Mutating a minibinder against a Cupriavidus YbaK domain protein

The target is the YbaK/aminoacyl-tRNA synthetase-associated domain-containing protein from Cupriavidus.

Target sequence: MISAQARHSLAHVLHRAVRSRLVLDAGDPCTITDAPPATGDAAGSVVVLTIASMGFRYMLFLRFGDDPATAGYYAATGDLRDALLERGNLCCGAINQDLGRHFPDLGMSTPYVLDAACLRHVDSLHPDHRADFDVVIGPAVHVAVTMCLFTRVPVDFHVAPDAEEATTDGELELF

Starting binder sequence: SRLVEALQIMSEFADMNPEDRKELLKKFVEKGFLTEDEAAFLSYSDSDDFKQAVKQMVFSKLL

Structure prediction before any mutation:
Amino acid sequence: MISAQARHSLAHVLHRAVRSRLVLDAGDPCTITDAPPATGDAAGSVVVLTIASMGFRYMLFLRFGDDPATAGYYAATGDLRDALLERGNLCCGAINQDLGRHFPDLGMSTPYVLDAACLRHVDSLHPDHRADFDVVIGPAVHVAVTMCLFTRVPVDFHVAPDAEEATTDGELELF
Amino acid sequence: SRLVEALQIMSEFADMNPEDRKELLKKFVEKGFLTEDEAAFLSYSDSDDFKQAVKQMVFSKLL
């Protein structure tokens, strides 16, 4: 069981992690929109990470676009697979840090890669909560994000929306 | 321990050819490490990371 407050808080934690870790140049705009669960043929690969505790498992699925603009953004000077695994590790690490302020004894996995076709079957795992987002960075960088929560105990916590969605260029906004 | 049992099962399927992958998943379901739905999900992971994916799914549940 997961509360409505916790569902909103997980979305805010995820969005903050995406903006801080998947956006490489501070001037690049980052647009995150709700997406339906994947129902078609998802081509390519997905980077997977898990955060686990006694009370829940959190799974993160990052499907980076396989187009040249996205590949060039993340691996301009190195191996693409290693770069994407490192981005996933940093993104999930930020989520883990934020969740660690609310929950004890979290453990984060190392990242691995699956065939993206697995995403159309994620509901068969019976997550207590699933959310999907489309991420667009700058003009042409695309990342599809899926997160899942599997609870063993009731989950409730509060994280406010990212203040940057309400302000310009990092100026302080009162909340 | 359940962890040692899981590691022993993993070691029985070293080659990870398609038949070994099916048998590994079947064995984990039979031993209660995976649900049938989890095994079905993992069966779509025909990547070099199949063994890691199975390990992560099984071992994250043993925490």
């Amino acid at each position: 069981m997961i509360s409505a407050q916790a569902r909103h808080s997980l979305a805010h934690v995820l969005h903050r992690a995406v903006r801080s870790r998947l956006v490489l140049d501070a001037g690049d705009p980052c647009t995150i929109t709700d997406a339906p669960p994947a129902t078609g043929d998802a081509a390519g690969s997905v980077v997977v990470l898990t955060i686990a505790s006694m009370g829940f498992r959190y799974m993160l699925f990052l499907r980076f676009g396989d187009d040249p603009a996205t590949a060039g953004y993340y691996a301009a000077t190195g191996d693409l697979r290693d770069a994407l695994l490192e981005r996933g590790n940093l993104c999930c690490g930020a989520i883990n840090q934020d969740l660690g302020r609310h929950f004890p004894d979290l453990g984060m996995s190392t990242p691995y890669v699956l065939d993206a076709a697995c995403l159309r079957h994620v509901d068969s795992l019976h997550p207590d909560h699933r959310a999907d987002f489309d991420v667009v960075i700058g003009p042409a960088v695309h990342v599809a994000v899926t997160m899942c929560l599997f609870t063993r105990v009731p989950v409730d916590f509060h994280v406010a929306p990212d203040a940057e969605e309400a302000t310009t260029d990092g100026e302080l906004e009162l909340f | 321990s359940r962890l040692v049992e899981a590691l022993q099962i993993m070691s029985e399927f070293a080659d990870m050819n398609p038949e070994d992958r099916k048998e590994l998943l079947k064995k984990f379901v039979e031993k209660g490490f995976l649900t049938e739905d989890e095994a079905a999900f993992l069966s779509y992971s025909d990547s070099d990371d199949f063994k890691q994916a199975v390990k992560q799914m099984v071992f994250s549940k043993l925490l």

All structures and binding outcomes here are computed predictions, and none has been measured.

Step 1. Does mutating binder alanine 53 to valine damage the interface? The alanine, in helix 4, rests against target Tyr112.

Result: Yes, predicted binding suffers greatly, and the starting design remains the reference. No reliable complex emerges, perhaps because a branched side chain cannot fit where a methyl group does.

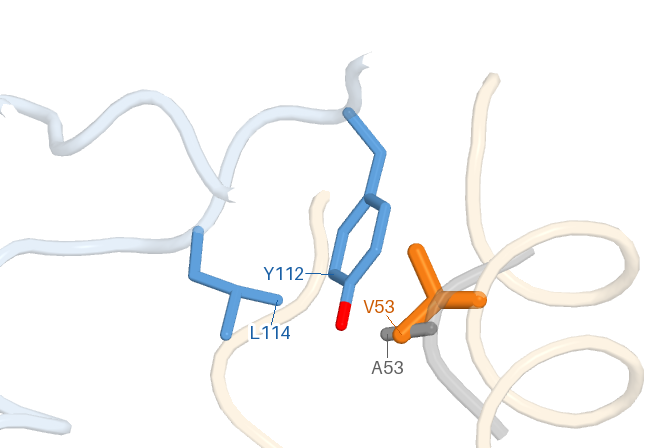
Alanine 53 to valine, with the old side chain gray, the new one orange, and target Tyr112 and Leu114 blue. The close-ups each come from a single predicted structure, whose polar contacts are dashed; only those that persist from model to model count as bonds in the text.

Step 2. Does a binder with aspartate 49 to valine and methionine 57 to tryptophan outperform the reference? In helix 4, Asp49 forms a salt bridge with target Arg81, touches Tyr112 and Val113, and hydrogen-bonds to the latter's backbone. Binder Met57 grazes target Arg57 and Leu125.

Result: No, it is predicted to do far worse, with no dependable placement. The lost charge pair or tryptophan's bulk could be responsible.

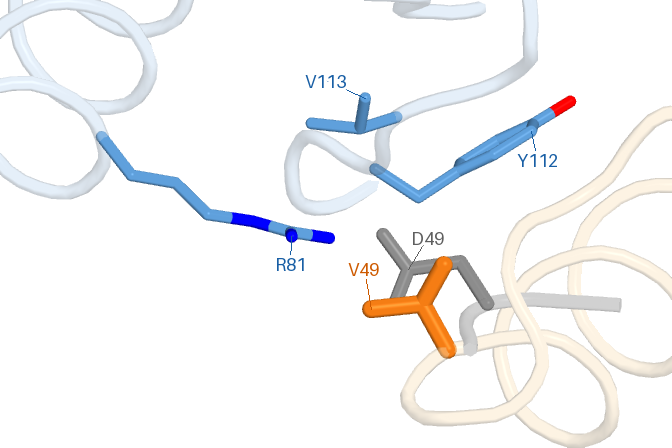
Aspartate 49 to valine, beside target Arg81, Tyr112 and Val113.

Step 3. Do aspartate 37 to serine and methionine 57 to tyrosine weaken or strengthen binding? Binder Asp37, in helix 3, touches target Ser124 and hydrogen-bonds to His126, while binder Met57 only skims target Arg57 and Leu125.

Result: They greatly strengthen predicted binding, and both enter the reference. Ser37 keeps only the target Ser124 contact, while Tyr57 hydrogen-bonds to target Arg57 and lies against Met59. Binder Phe41, Tyr44 and Ser60 gain contacts, though Phe41 and Asp49 lose some. Tyrosine may fill underused space, but neither mutation is tested alone.

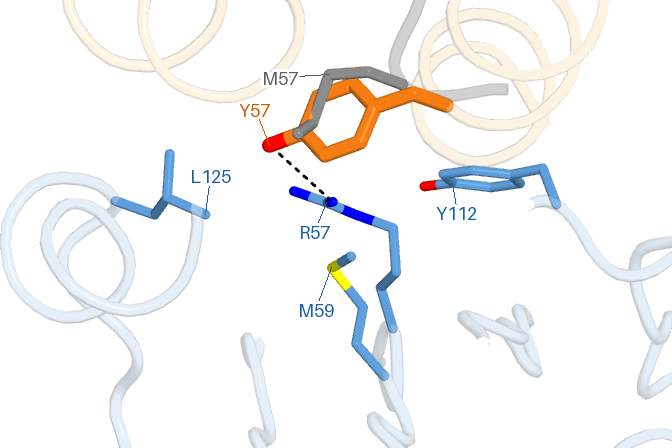
Methionine 57 to tyrosine, among target Arg57, Met59, Tyr112 and Leu125.

Step 4. Does phenylalanine 41 to leucine harm the interface? This ring on binder helix 3 contacts target Met59, Phe61, Leu114, Cys118 and Leu125.

Result: No, predicted binding benefits, and Leu41 joins the reference. It touches target Leu114, Cys118 and His121. Binder Ser37 gains a hydrogen bond to the target Ser124 backbone, binder Glu38 pairs with target Arg57, and binder Ala40 meets target His121. The smaller hydrophobic residue may let the helix settle better.

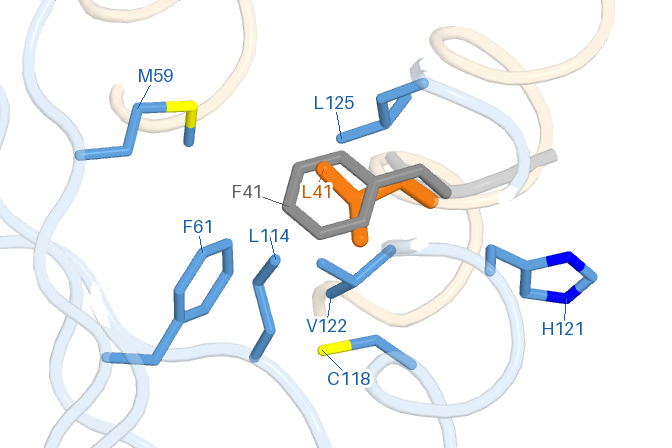
Phenylalanine 41 to leucine, facing target Phe61, Leu114, Cys118, His121 and Leu125.

Step 5. Does a binder with glutamine 52 to glutamate and leucine 63 to methionine beat the reference? Gln52, in helix 4, hydrogen-bonds to target Thr110, and the backbone of terminal Leu63 bonds to target Arg152.

Result: No, they are predicted to perform alike, so the reference stays. Glu52 preserves the hydrogen bond, and Met63 trades its bond for contact with target Ala52 and Gly107, possibly an even exchange.

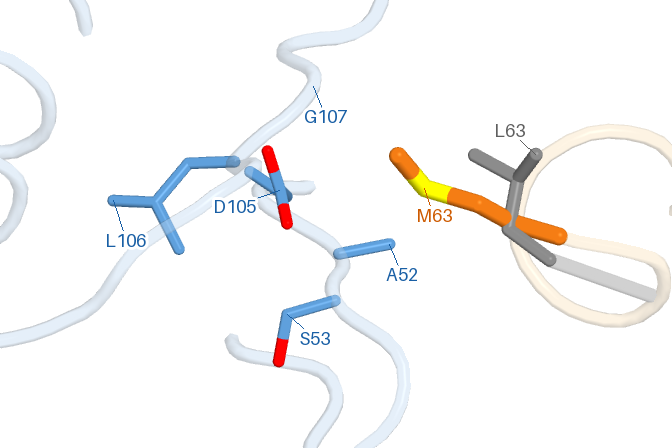
Leucine 63 to methionine, near target Ala52, Ser53 and Gly107.

Step 6. Do leucine 42 to serine and glutamine 56 to methionine loosen or tighten binding? Binder Leu42, in helix 3, brushes target Tyr112 and Leu114. Binder Gln56, in helix 4, touches target Ser109 and Tyr112 and hydrogen-bonds to Thr110's side chain and backbone.

Result: Modelled binding loosens sharply, leaving no convincing complex, and both are dropped. Methionine cannot replace the amide's hydrogen bonds, and serine may undermine the binder's own packing.

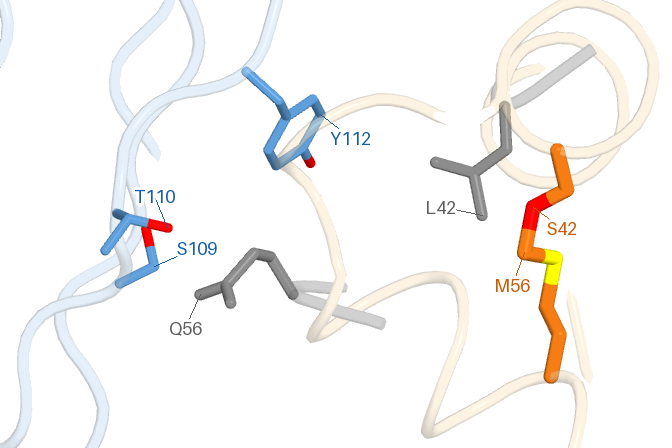
Glutamine 56 to methionine and leucine 42 to serine, overlaid on the earlier pose by target Ser109, Thr110 and Tyr112.

Step 7. Do leucine 41 to phenylalanine and tyrosine 44 to phenylalanine damage the interface? In binder helix 3, Leu41 touches target Leu114, Cys118 and His121. Binder Tyr44 contacts target Asp115, Ala117, Cys118 and His121, hydrogen-bonding to His121 and, backbone to backbone, Asp115.

Result: Yes, predicted binding suffers, and the reference stands. Phe44 keeps its packing but loses the bond to target His121. Phe41 recovers its earlier contacts, while step 4's neighboring gains vanish. That reversal could suffice, leaving the hydroxyl's value uncertain.

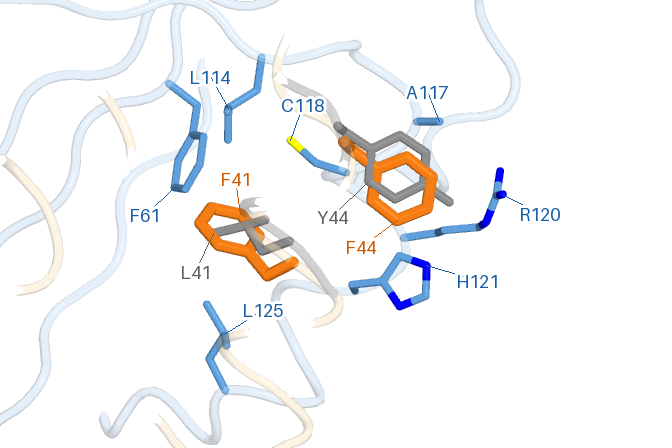
Tyrosine 44 and leucine 41 each to phenylalanine, by target Leu114, Ala117, Cys118 and His121.

Step 8. Does the serine 60 to glutamate variant outperform the reference? This serine on binder helix 4 sits against target Thr50.

Result: No, it falls far short in prediction and is discarded. Glu60 touches target Thr50 and Ser109. Target Arg57 gains contact with binder Tyr57 but loses binder Glu38 and Lys61, so the added charge or length may disturb its surroundings.

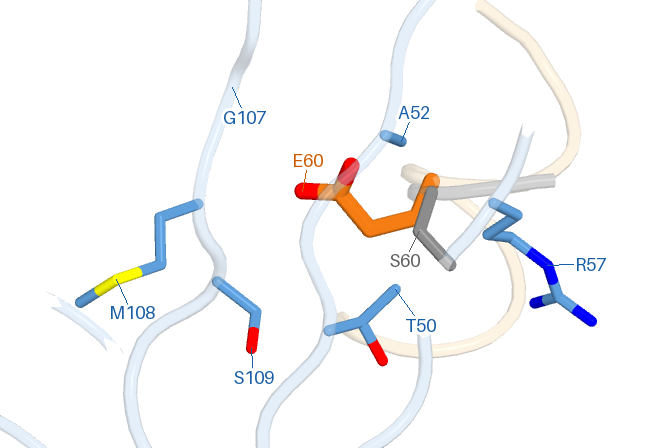
Serine 60 to glutamate, near target Thr50, Arg57 and Ser109.

Step 9. Does leucine 63 to arginine weaken or strengthen binding? This residue in the binder's tail hydrogen-bonds through its backbone to target Arg152.

Result: Neither; computed binding is steady and the reference is unchanged. Arg63 leans on target Ala52 instead, suggesting a tolerant chain end.

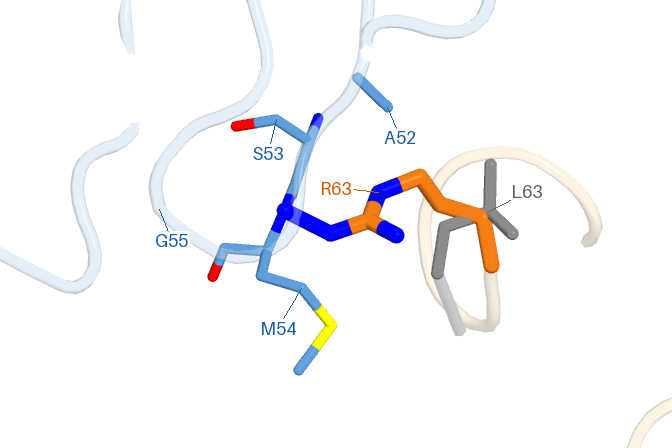
Leucine 63 to arginine, alongside target Ala52, Ser53 and Met54.

Step 10. Do glutamate 38 to glycine and aspartate 49 to glutamate hurt the interface? Binder Glu38, in helix 3, forms a salt bridge with target Arg57 and touches Leu125. Binder Asp49 pairs with target Arg81.

Result: Yes, binding is expected to suffer badly, and neither is kept. The binder finds no trustworthy position. Glycine removes a charge and may loosen the helix, while glutamate's extra length may misplace the other charge.

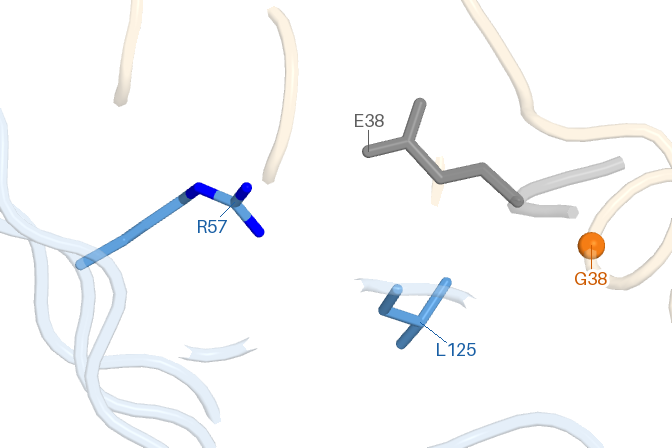
Glutamate 38 to glycine, overlaid on the earlier pose by target Arg57 and Leu125.

Step 11. Does a binder with leucine 41 to valine and alanine 53 to arginine surpass the reference? The leucine meets target Leu114, Cys118 and His121, and the alanine meets target Tyr112.

Result: No, it is predicted to be much poorer and is set aside. Its placement is unresolved. Valine may reach too little of the patch, or arginine may crowd target Tyr112.

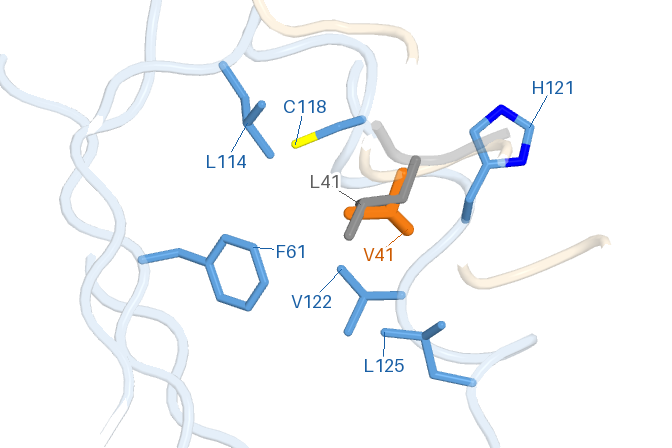
Leucine 41 to valine, facing target Leu114, Cys118 and His121.

Step 12. Does serine 37 to arginine lower or raise affinity? Binder Ser37 touches target Ser124 and hydrogen-bonds to its backbone.

Result: It lowers predicted affinity, so serine stays. Arg37 retains those contacts and adds a hydrogen bond to target His126, while binder Ala40 leaves target His121. These contacts do not clearly explain the decline.

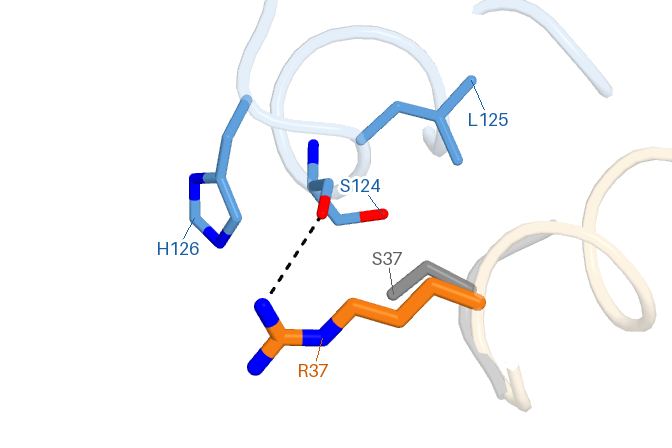
Serine 37 to arginine, beside target Ser124, Leu125 and His126.

Step 13. Does tyrosine 44 to glutamate damage the interface? Binder Tyr44 lies across target Asp115, Ala117, Cys118 and His121, with hydrogen bonds to Asp115 and His121.

Result: Yes, predicted binding drops steeply, and tyrosine is retained. No well-defined complex forms in the model, probably because a short, charged side chain cannot replace the ring's broad packing.

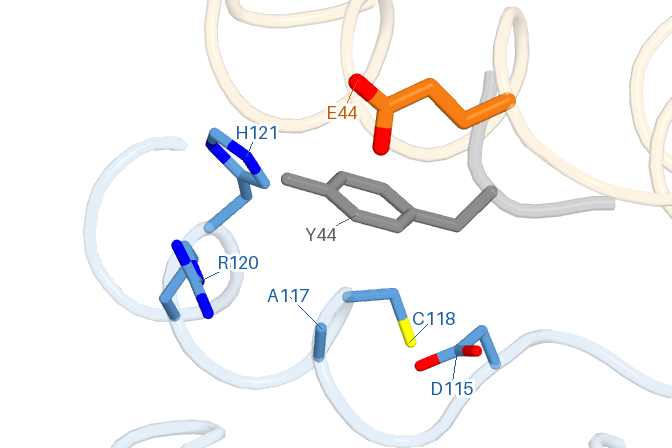
Tyrosine 44 to glutamate, overlaid on the earlier pose by target Asp115, Ala117, Cys118 and His121.

Step 14. Does a binder with serine 37 to phenylalanine and leucine 63 to isoleucine outdo the reference? The serine touches and hydrogen-bonds to target Ser124, and the leucine's backbone bonds to target Arg152.

Result: No, computed binding is far worse, with no reliable arrangement, and both are dropped. Since position 63 tolerates other mutations, bulk at 37 is the likelier cause, though this is not isolated.

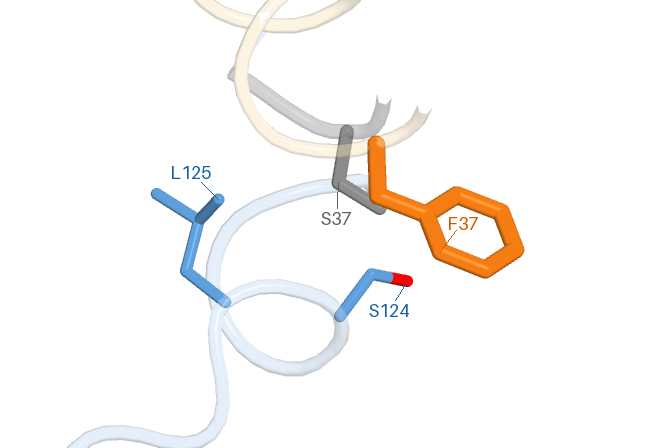
Serine 37 to phenylalanine, beside target Ser124 and Leu125.

Step 15. Do leucine 41 to serine and aspartate 49 to leucine weaken or strengthen binding? Binder Leu41 rests on target Leu114, Cys118 and His121, and binder Asp49 pairs with target Arg81.

Result: They greatly weaken predicted binding and are discarded. The binder cannot be placed with confidence, plausibly because it gives up both hydrophobic packing and a salt bridge.

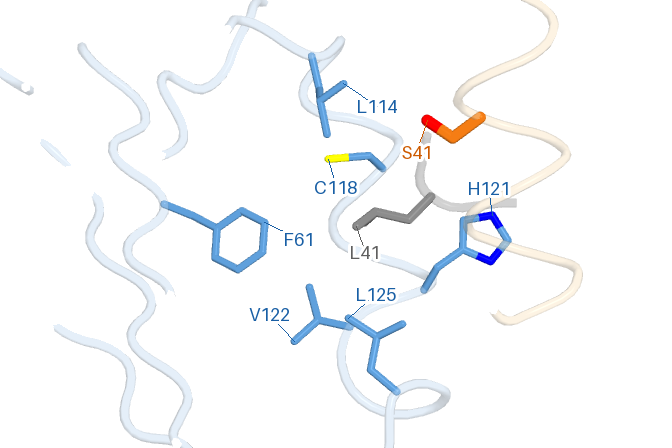
Leucine 41 to serine, overlaid on the earlier pose by target Leu114, Cys118 and His121.

Step 16. Do alanine 40 to isoleucine and leucine 41 to phenylalanine harm the interface? Both residues, on binder helix 3, touch target His121, and the leucine also meets target Leu114 and Cys118.

Result: No, predicted binding holds, and the reference stays. Ile40 keeps the His121 contact, and Phe41 regains its wider patch. Binder Ser37's hydrogen bond, Glu38's salt bridge and some Tyr44 packing disappear, while binder Asp49 and Gln52 gain packing. Isoleucine may offset phenylalanine's cost.

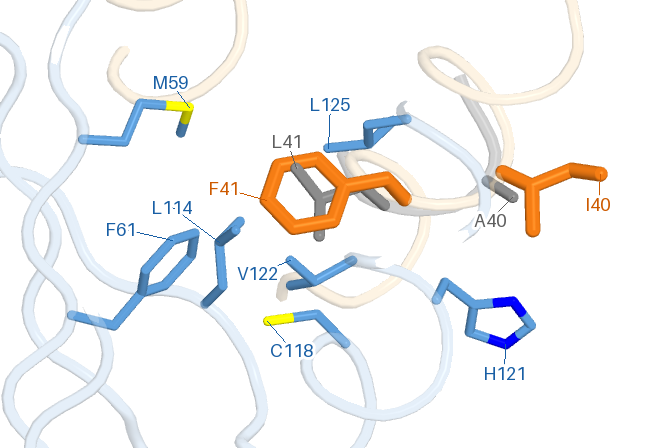
Leucine 41 to phenylalanine and alanine 40 to isoleucine, by target Met59, Phe61, Cys118 and His121.

Step 17. Does the leucine 41 to proline variant outperform the reference? Binder Leu41 reaches from helix 3 to target Leu114, Cys118 and His121.

Result: No, it is predicted to do far worse, so leucine remains. Pro41 makes no lasting target contact, binder Glu38 loses its salt bridge, and binder Gln56 loses a hydrogen bond to target Thr110. Proline likely distorts the helix.

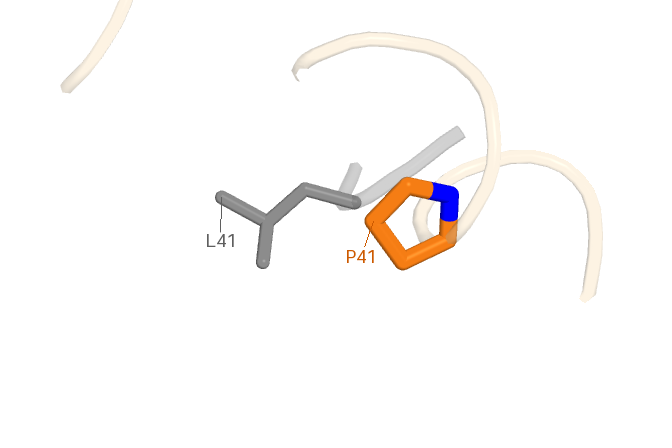
Leucine 41 to proline, with the old binder overlaid on the new pose and no target residue near enough to draw.

Step 18. Does glutamate 38 to phenylalanine loosen or tighten binding? Binder Glu38 pairs with target Arg57 and touches Leu125.

Result: Modelled binding loosens greatly, with no credible complex, and glutamate stays. Losing the salt bridge is a plausible cause that also fits the glycine variant in step 10.

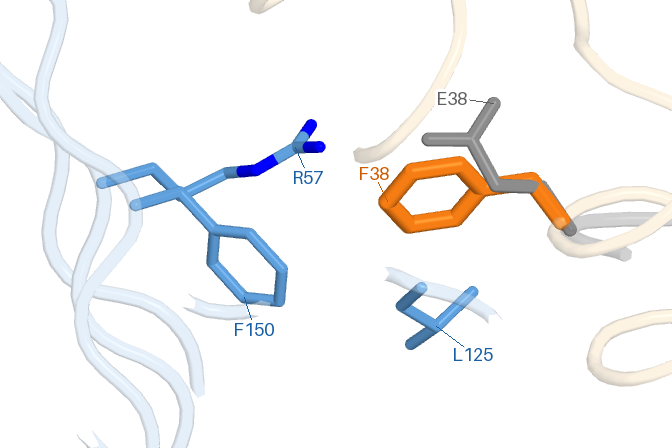
Glutamate 38 to phenylalanine, near target Arg57, Leu125 and Phe150.

The best design is the reference from step 4, carrying aspartate 37 to serine, phenylalanine 41 to leucine and methionine 57 to tyrosine. Its interface is confidently modelled, and it is predicted to bind far better than the start.

Final sequence: SRLVEALQIMSEFADMNPEDRKELLKKFVEKGFLTESEAALLSYSDSDDFKQAVKQYVFSKLL

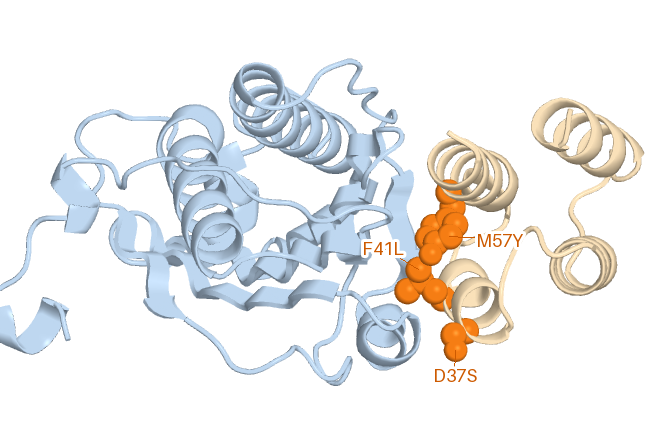
The whole final complex, with the target pale blue, the binder pale orange, and side chains that differ from the start as orange spheres.

On binder helix 3, the predictions favor leucine at 41 against target Leu114, Cys118 and His121, with an aromatic ring at 44 alongside, tyrosine being the safest choice. They also favor glutamate at 38 opposite target Arg57 and a small polar residue at 37 beside target Ser124.

On binder helix 4, they favor small residues at 53 and 60, facing target Tyr112 and Thr50. Support for tyrosine at 57 against target Met59, aspartate at 49 opposite target Arg81 and glutamine at 56 by target Thr110 comes only from paired mutations. Binder positions 52 and 63 allow some variation.

The predictions argue against proline at 41, glutamate at 44 or 60, valine at 53, large residues at 37 and removal of the acid at 38.